# Mutating a minibinder against a DUF4426 domain-containing protein

The target was a DUF4426 domain-containing protein from Spiribacter salinus.

Target sequence: MTTMHRFLVRSTALMLLALAITASAQRAETFDDYEVHYNAIPTGSLNPSVAESYGILRSRTKALVMITVLQDGQPVPASVEIGVRDDREDLRDIPAQRVREDDWVSYIGTFDYEPDESLNFELMVNPHGPGGPYAVRFRQAVPGVD

Starting minibinder: SKKRRRRKLIKEAEAFAKKLPPEERREAEAALERILENADDDDDEVISELIDLINKMMLQLMQAQADA

Modelled complex:
Amino acid sequence: MTTMHRFLVRSTALMLLALAITASAQRAETFDDYEVHYNAIPTGSLNPSVAESYGILRSRTKALVMITVLQDGQPVPASVEIGVRDDREDLRDIPAQRVREDDWVSYIGTFDYEPDESLNFELMVNPHGPGGPYAVRFRQAVPGVD
Amino acid sequence: SKKRRRRKLIKEAEAFAKKLPPEERREAEAALERILENADDDDDEVISELIDLINKMMLQLMQAQADA
Repeated sequence: MTTMHRFLVRSTALMLLALAITASAQRAETFDDYEVHYNAIPTGSLNPSVAESYGILRSRTKALVMITVLQDGQPVPASVEIGVRDDREDLRDIPAQRVREDDWVSYIGTFDYEPDESLNFELMVNPHGPGGPYAVRFRQAVPGVD
Repeated sequence: SKKRRRRKLIKEAEAFAKKLPPEERREAEAALERILENADDDDDEVISELIDLINKMMLQLMQAQADA
């Protein structure tokens, strides 16, 4: 049990649904000795200079998903395929871009979204070890930006 | 262990922050401090927040390199 909810029970019912889903189970998944961490954010939350560097248009209707594959606490390279959909659309394949600094490596993909609507993500992650590829499925709502 | 992984991620976050320009470094260090103020030894959310912060700083560093 990983919930932190000994206070503010009544005013957080809606937030608890979103936070409990994302906080208790939804930001990482373990496969063999790998951990796959994931998170999606609005592109409007990026520092403007960061968005310019990636050719990302900061937009109220564009989001970015980031994936990091760890082995024994160290990020490792992997083949990453990203699929995303809302409940009304078919799965969209999103090109994954590898981002790297020193020994840290992650993968990003940008996509159009409707703020506050829950999205379904389907990842295929292959770190090219003895196991895998691994299927990762998660659901996350990405908030809007003002 | 979770404690060992957390310590490695904190050191990594500090290393990334030191590479940032002054304004961005200040913001990253404040974010790190906030994560650690809410930390619990057994809180898996802290590990995920540290990874999110490191990823954000990595993106910031790639922008700085492209501008040079």

All structures and binding outcomes here were computed predictions, not experimental measurements.

## Q60E

Q60, in the binder's third helix, lay against the target's V50. Replacing it with glutamate left the design about as likely to bind, by the model, so the starting sequence remained the incumbent. E60 kept the V50 contact, probably because glutamate and glutamine have nearly the same shape. Elsewhere, the binder's K19 lost its salt bridge to the target's E101.

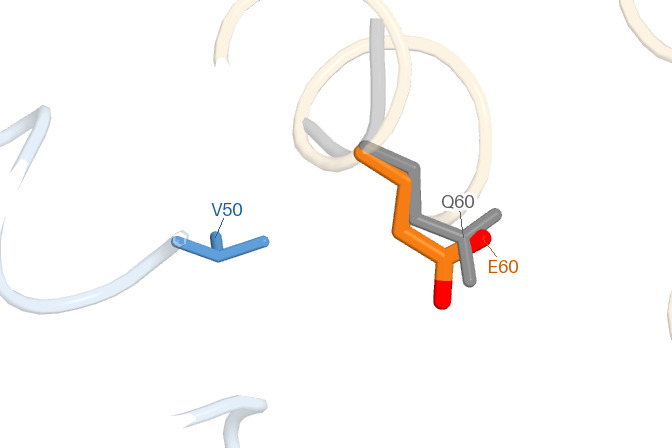
Q60E beside target V50, with the old binder overlaid on the new pose, the old side chain gray, the new one orange and target residues blue. The close-ups each come from a single predicted structure, whose polar contacts are dashed; the description keeps to bonds found in a majority of the models.

## Q63N

Further along that helix, Q63 rested on a helical stretch of the target at S49, V50 and S53. The calculation had no real preference between it and the shorter asparagine, and the incumbent stood. N63 hydrogen-bonded to S53 and the backbone of V50, while the binder's L59 slipped off V50. Exposed hydrogen bonds often gain little, since they replace bonds to water.

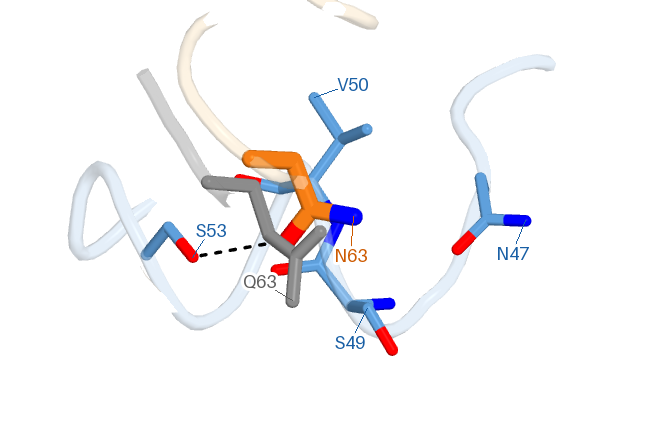
Q63N with target residues N47, S49, V50 and S53.

## L59M

The binder's L59 sat in a hydrophobic patch formed by the target's V50, Y54, M66 and V99. Methionine here was favored by the calculation, and this design became the incumbent. M59 kept V50, Y54 and M66 but gave up V99, so added contacts could not explain the gain. Its flexible, unbranched chain may have fitted the patch more comfortably than the forked leucine.

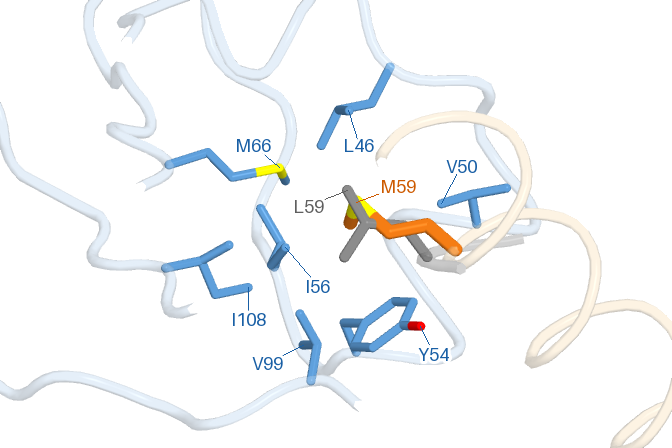
L59M among target residues including V50, Y54, M66 and V99.

## D52E

D52, in the binder's third helix, formed a salt bridge with the target's R27 and a hydrogen bond with N39. Lengthening it to glutamate made the design far less likely to bind, by the model, and aspartate was retained. E52 still paired with R27 but lost the bond to N39. The charge was unchanged, which suggested that the shorter reach of aspartate was what let it serve both partners.

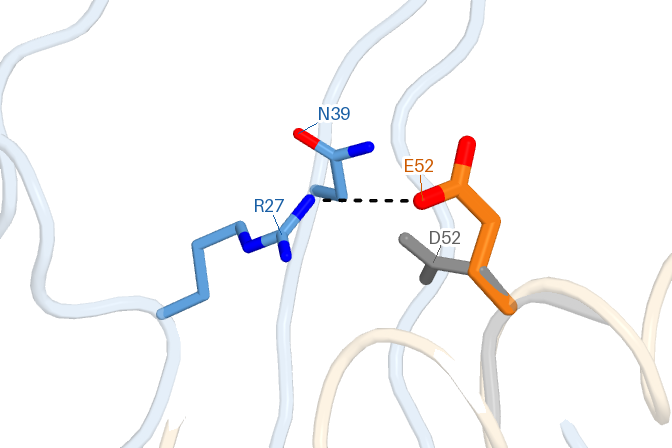
D52E with target residues R27 and N39.

## M58K

The binder's M58 nestled against V99, R100, E101 and W104 on the target's strands. The calculation strongly disfavored lysine in its place, and the mutation was dropped. The model could no longer place the binder reliably. Lysine resembles methionine in length, but burying its charged tip beside valine and tryptophan was probably too costly, even with E101 nearby.

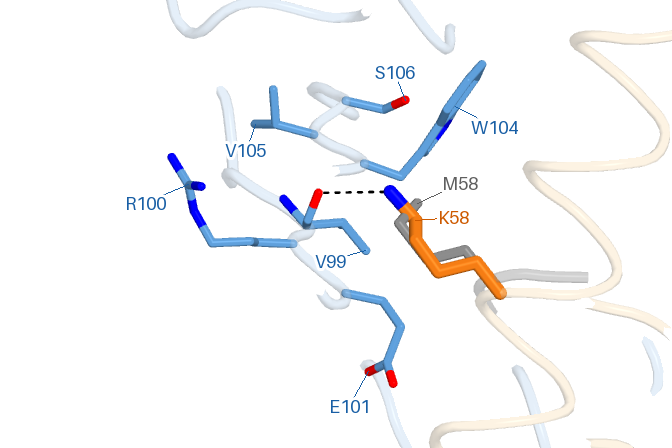
M58K with target residues including V99, R100, E101 and W104.

## M62Q

One helical turn later, M62 leaned on the target's Y54. With glutamine there, the predicted likelihood of binding hardly moved, and the incumbent was kept. Q62 stayed against Y54 and added a hydrogen bond to the backbone of the target's R100. The position evidently accepted a polar side chain, with the new bond perhaps offsetting the loss of hydrophobic character.

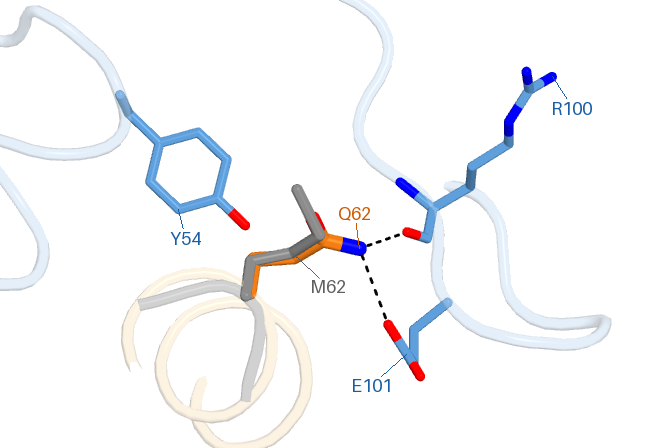
M62Q with target residues Y54, R100 and E101.

## F16L

F16, in the binder's first helix, lay against the target's E101 and W104. By the model, the leucine design was much less likely to bind, so phenylalanine stayed. No dependable pose emerged. Leucine is also hydrophobic, so the result pointed to something particular about the aromatic ring, perhaps its flat shape beside W104 or its support of the binder's own fold.

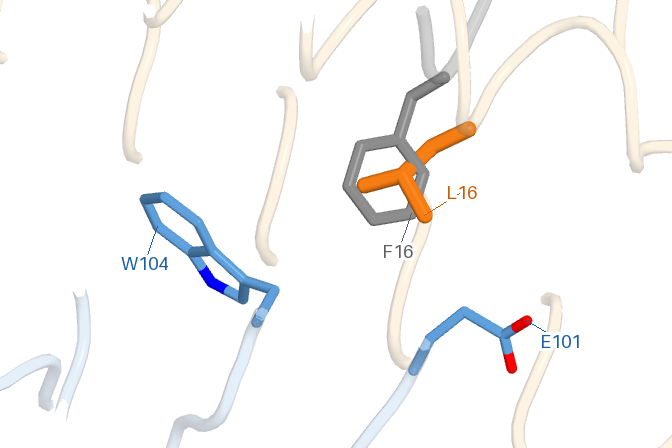
F16L with target residues E101 and W104.

## S48Q

In the incumbent, the third helix's S48 touched the target's R27 and hydrogen-bonded to H37. Glutamine was heavily disfavored by the calculation and was not carried forward. Q48 lay against both residues but made no hydrogen bond to H37. It seemed to have given up a specific polar interaction and gained nothing comparable in return.

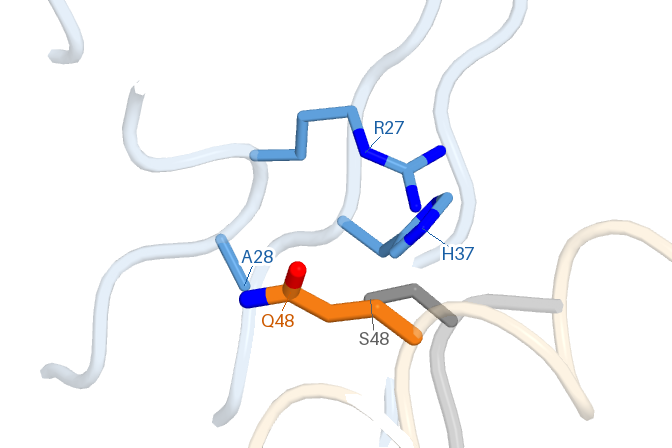
S48Q with target residues R27, A28 and H37.

## K8I + F16A

Both mutations fell in the binder's first helix, where K8 hydrogen-bonded to the backbone of the target's D72 and F16 met E101 and W104. Together they made the design less likely to bind, by the model, and the incumbent stood.

I8 only grazed the target's loop at D72, G73 and Q74, and A16 had no lasting contact. The binder's E12, N55 and M58 lost packing contacts too, while E45, M59 and Q60 gained some. Either mutation could have been responsible. Losing the ring fitted the F16L result, although the contacts did not explain why this pair suffered less than leucine alone.

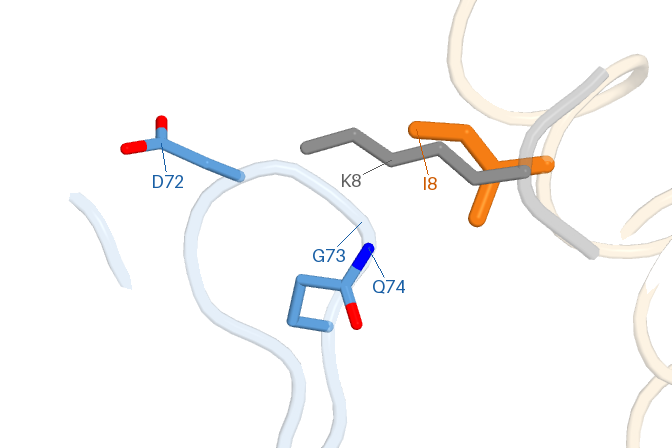
K8I with target residues D72, G73 and Q74.

## I51V

I51, in the binder's third helix, pressed on the target's strands at H37, T68, L70 and W104. The calculation favored trimming it to valine, giving a new incumbent that also carried L59M. V51 no longer reached L70 but held the other contacts, and the binder's I47 came to rest on H37. Removing a little bulk may have let the helix settle better against the strands.

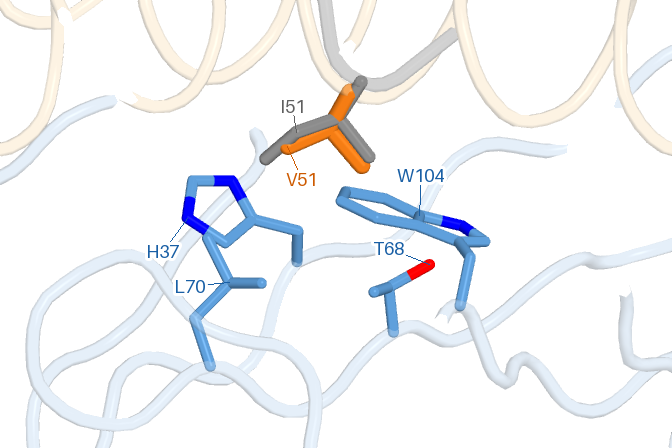
I51V with target residues H37, T68, L70 and W104.

## E12M + I47V + M62V + A66P

The binder's E12, in the first helix, touched the target's W104. In the third helix, I47 met H37, M62 met Y54, and A66 just brushed S53. The combined design was neither favored nor disfavored by the calculation, so none of its mutations was adopted.

M12 reached the target's P75 as well as W104, V47 and V62 kept their predecessors' partners, and P66 made no consistent contact. Proline disrupts helices, but probably mattered little so near the end of the chain. Opposing effects could also have canceled out.

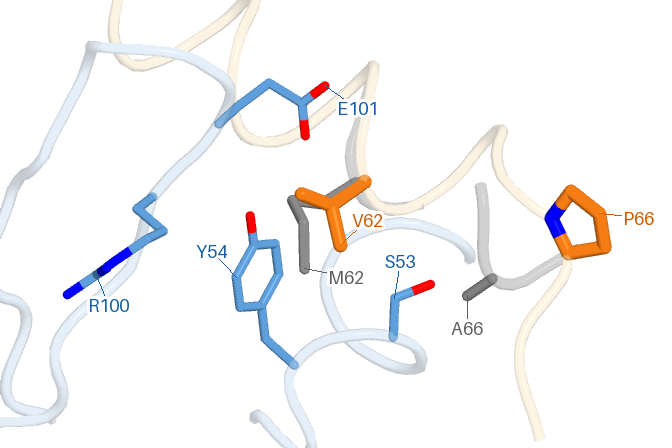
M62V and A66P with target residues S53, Y54, R100 and E101.

## D52E with V51 in place

In the V51 incumbent, the binder's D52 still paired with the target's R27 and hydrogen-bonded to N39. Glutamate was again disfavored by the calculation, though less severely, and aspartate stayed. E52 kept the salt bridge and touched N39 without hydrogen-bonding to it. A new salt bridge from the binder's E45 to R27 did not make up the difference. Seeing the same loss in both backgrounds strengthened the inference that the N39 bond mattered.

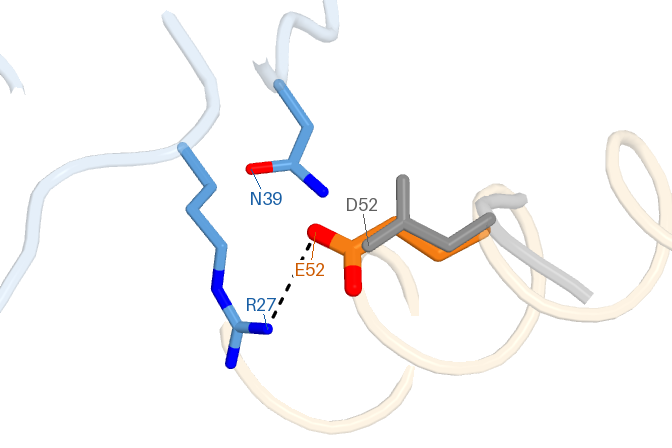
D52E in the V51 background, with target residues R27 and N39.

## S48L + N55M

The binder's S48 hydrogen-bonded to the target's H37. N55, in the middle of the same helix, lay on M66 and hydrogen-bonded to T68, W104 and S106. Making both hydrophobic left the design far less likely to bind, by the model, and it was discarded.

The prediction settled on no trustworthy arrangement of the complex. Methionine could not reproduce the asparagine's network and may have left polar target groups covered but unpaired. However, S48Q had been very damaging alone, so the blame could not be assigned to N55M.

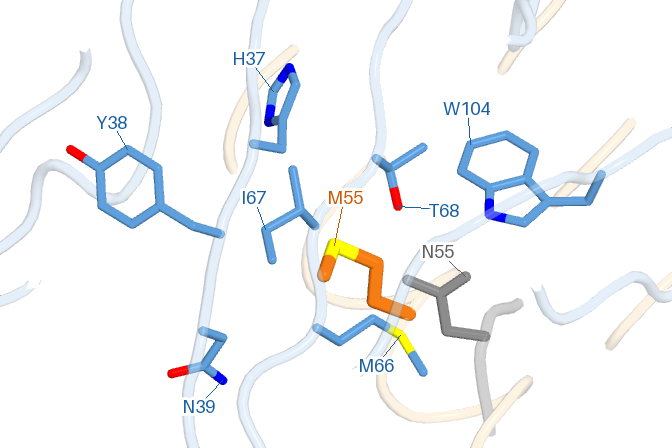
N55M with target residues including N39, M66, T68 and W104.

## E12M

This design changed only the binder's E12, which rested on the target's W104. The calculation was essentially indifferent to methionine, and the incumbent remained. M12 spread across the target's Q74 and P75 while keeping W104. Extra nonpolar contact with this loop apparently offered little.

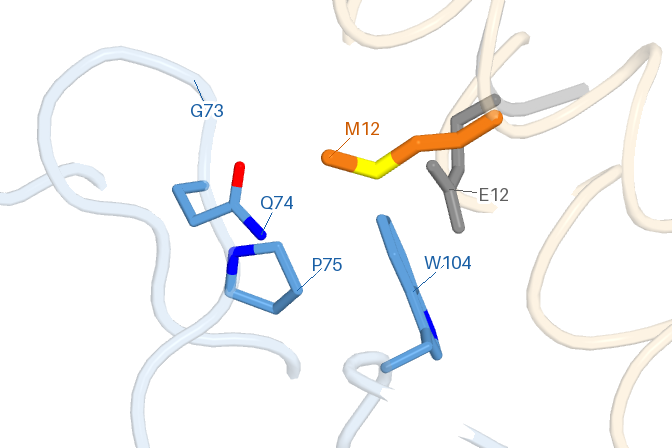
E12M with target residues G73, Q74, P75 and W104.

## E12R + M62N

Before these mutations, the binder's E12 touched the target's W104 and its M62 touched Y54. The pair made the design more likely to bind, by the model, and both entered the incumbent.

R12 stayed on W104 and formed a salt bridge with the target's D103, putting a positive charge by an acidic loop where a negative one had been. N62 lay against Y54 and hydrogen-bonded to it and to the backbone of R100. E12M had suggested that merely removing the negative charge was not enough, and M62Q that the R100 bond was not either. The D103 bridge and the Y54 bond were therefore plausible sources of the gain, but neither mutation was tested alone.

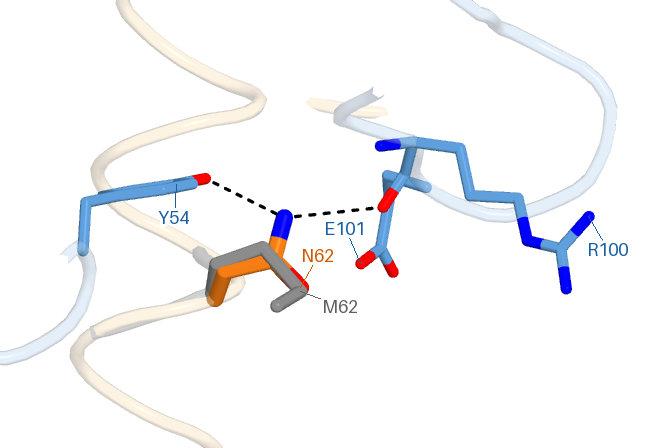
M62N with target residues Y54, R100 and E101.

## S48E + E49D + Q63A + D67N

The binder's S48 touched the target's R27 and hydrogen-bonded to H37, while E49 only skimmed R27. Q63 lay on the target's S49 and V50, and D67, in the binder's tail, had no stable partner. The calculation favored this combination, which became the incumbent.

E48 and D49 each formed a salt bridge with R27, and E48 also touched A28. A63 kept only V50, and N67 stayed free. The bond to H37 disappeared, as did the binder's I47 contact with H37 and V51 contact with W104. Since the similarly shaped Q48 had fared badly, charge pairing with R27 was a likely compensation, although the individual contributions could not be separated.

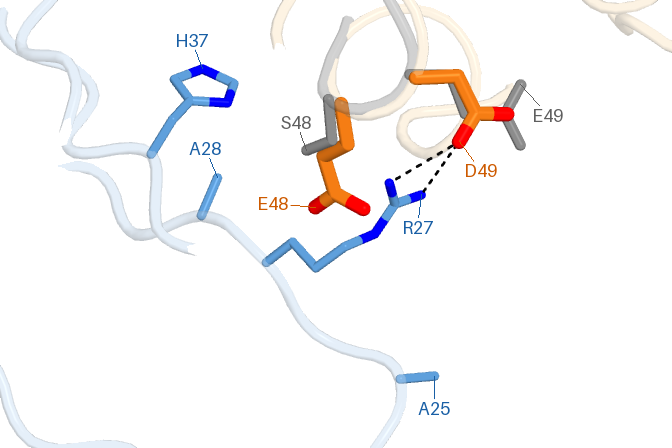
S48E and E49D with target residues A25, R27, A28 and H37.

## E27Q

The binder's E27, in its second helix, made no sustained contact with the target. Glutamine left the design about equally likely to bind, by the model, and was not adopted. Q27 likewise stayed clear of the target, which probably explained why removing the charge had so little effect.

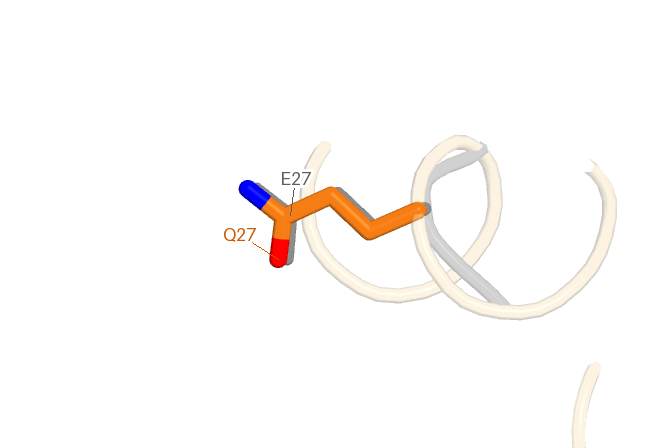
E27Q, with no target residue near enough to be drawn.

## The best design and what the target wants

The best design carried E12R + S48E + E49D + I51V + L59M + M62N + Q63A + D67N. By the model, it was far more likely to bind than the starting minibinder, and its interface was predicted with confidence.

Final sequence: SKKRRRRKLIKRAEAFAKKLPPEERREAEAALERILENADDDDDEVIEDLVDLINKMMMQLNAAQANA

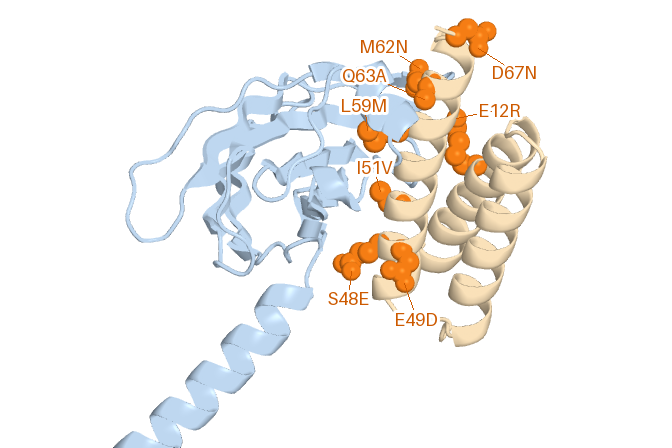
The whole final complex, with the target pale blue, the binder pale orange and side chains that differ from the start as orange spheres.

The predictions favored hydrophobic side chains of particular shapes at the center of the interface. These were the binder's aromatic F16 beside the target's W104, uncharged M58 against V99 to E101, compact V51 on H37, and flexible M59 among V50, Y54 and M66. Between them sat precisely placed polar groups: the short D52 reaching both R27 and N39, and N55 bonding to T68, W104 and S106, though N55 was never changed alone.

Around the edges, the favored designs complemented the target's charges, with acids at binder positions 48 and 49 facing R27 and arginine at 12 facing D103. They also placed asparagine at 62 to bond with Y54. All of these arrived in combinations, so their separate worth remained uncertain. Binder positions 27, 60 and 63 tolerated the substitutions tried.

The predictions argued against putting lysine at 58, removing the ring at 16, lengthening the acid at 52, or replacing the serine at 48 with a larger, uncharged side chain. They favored a suitable shape, charge or hydrogen bond at each site over simply touching more of the target.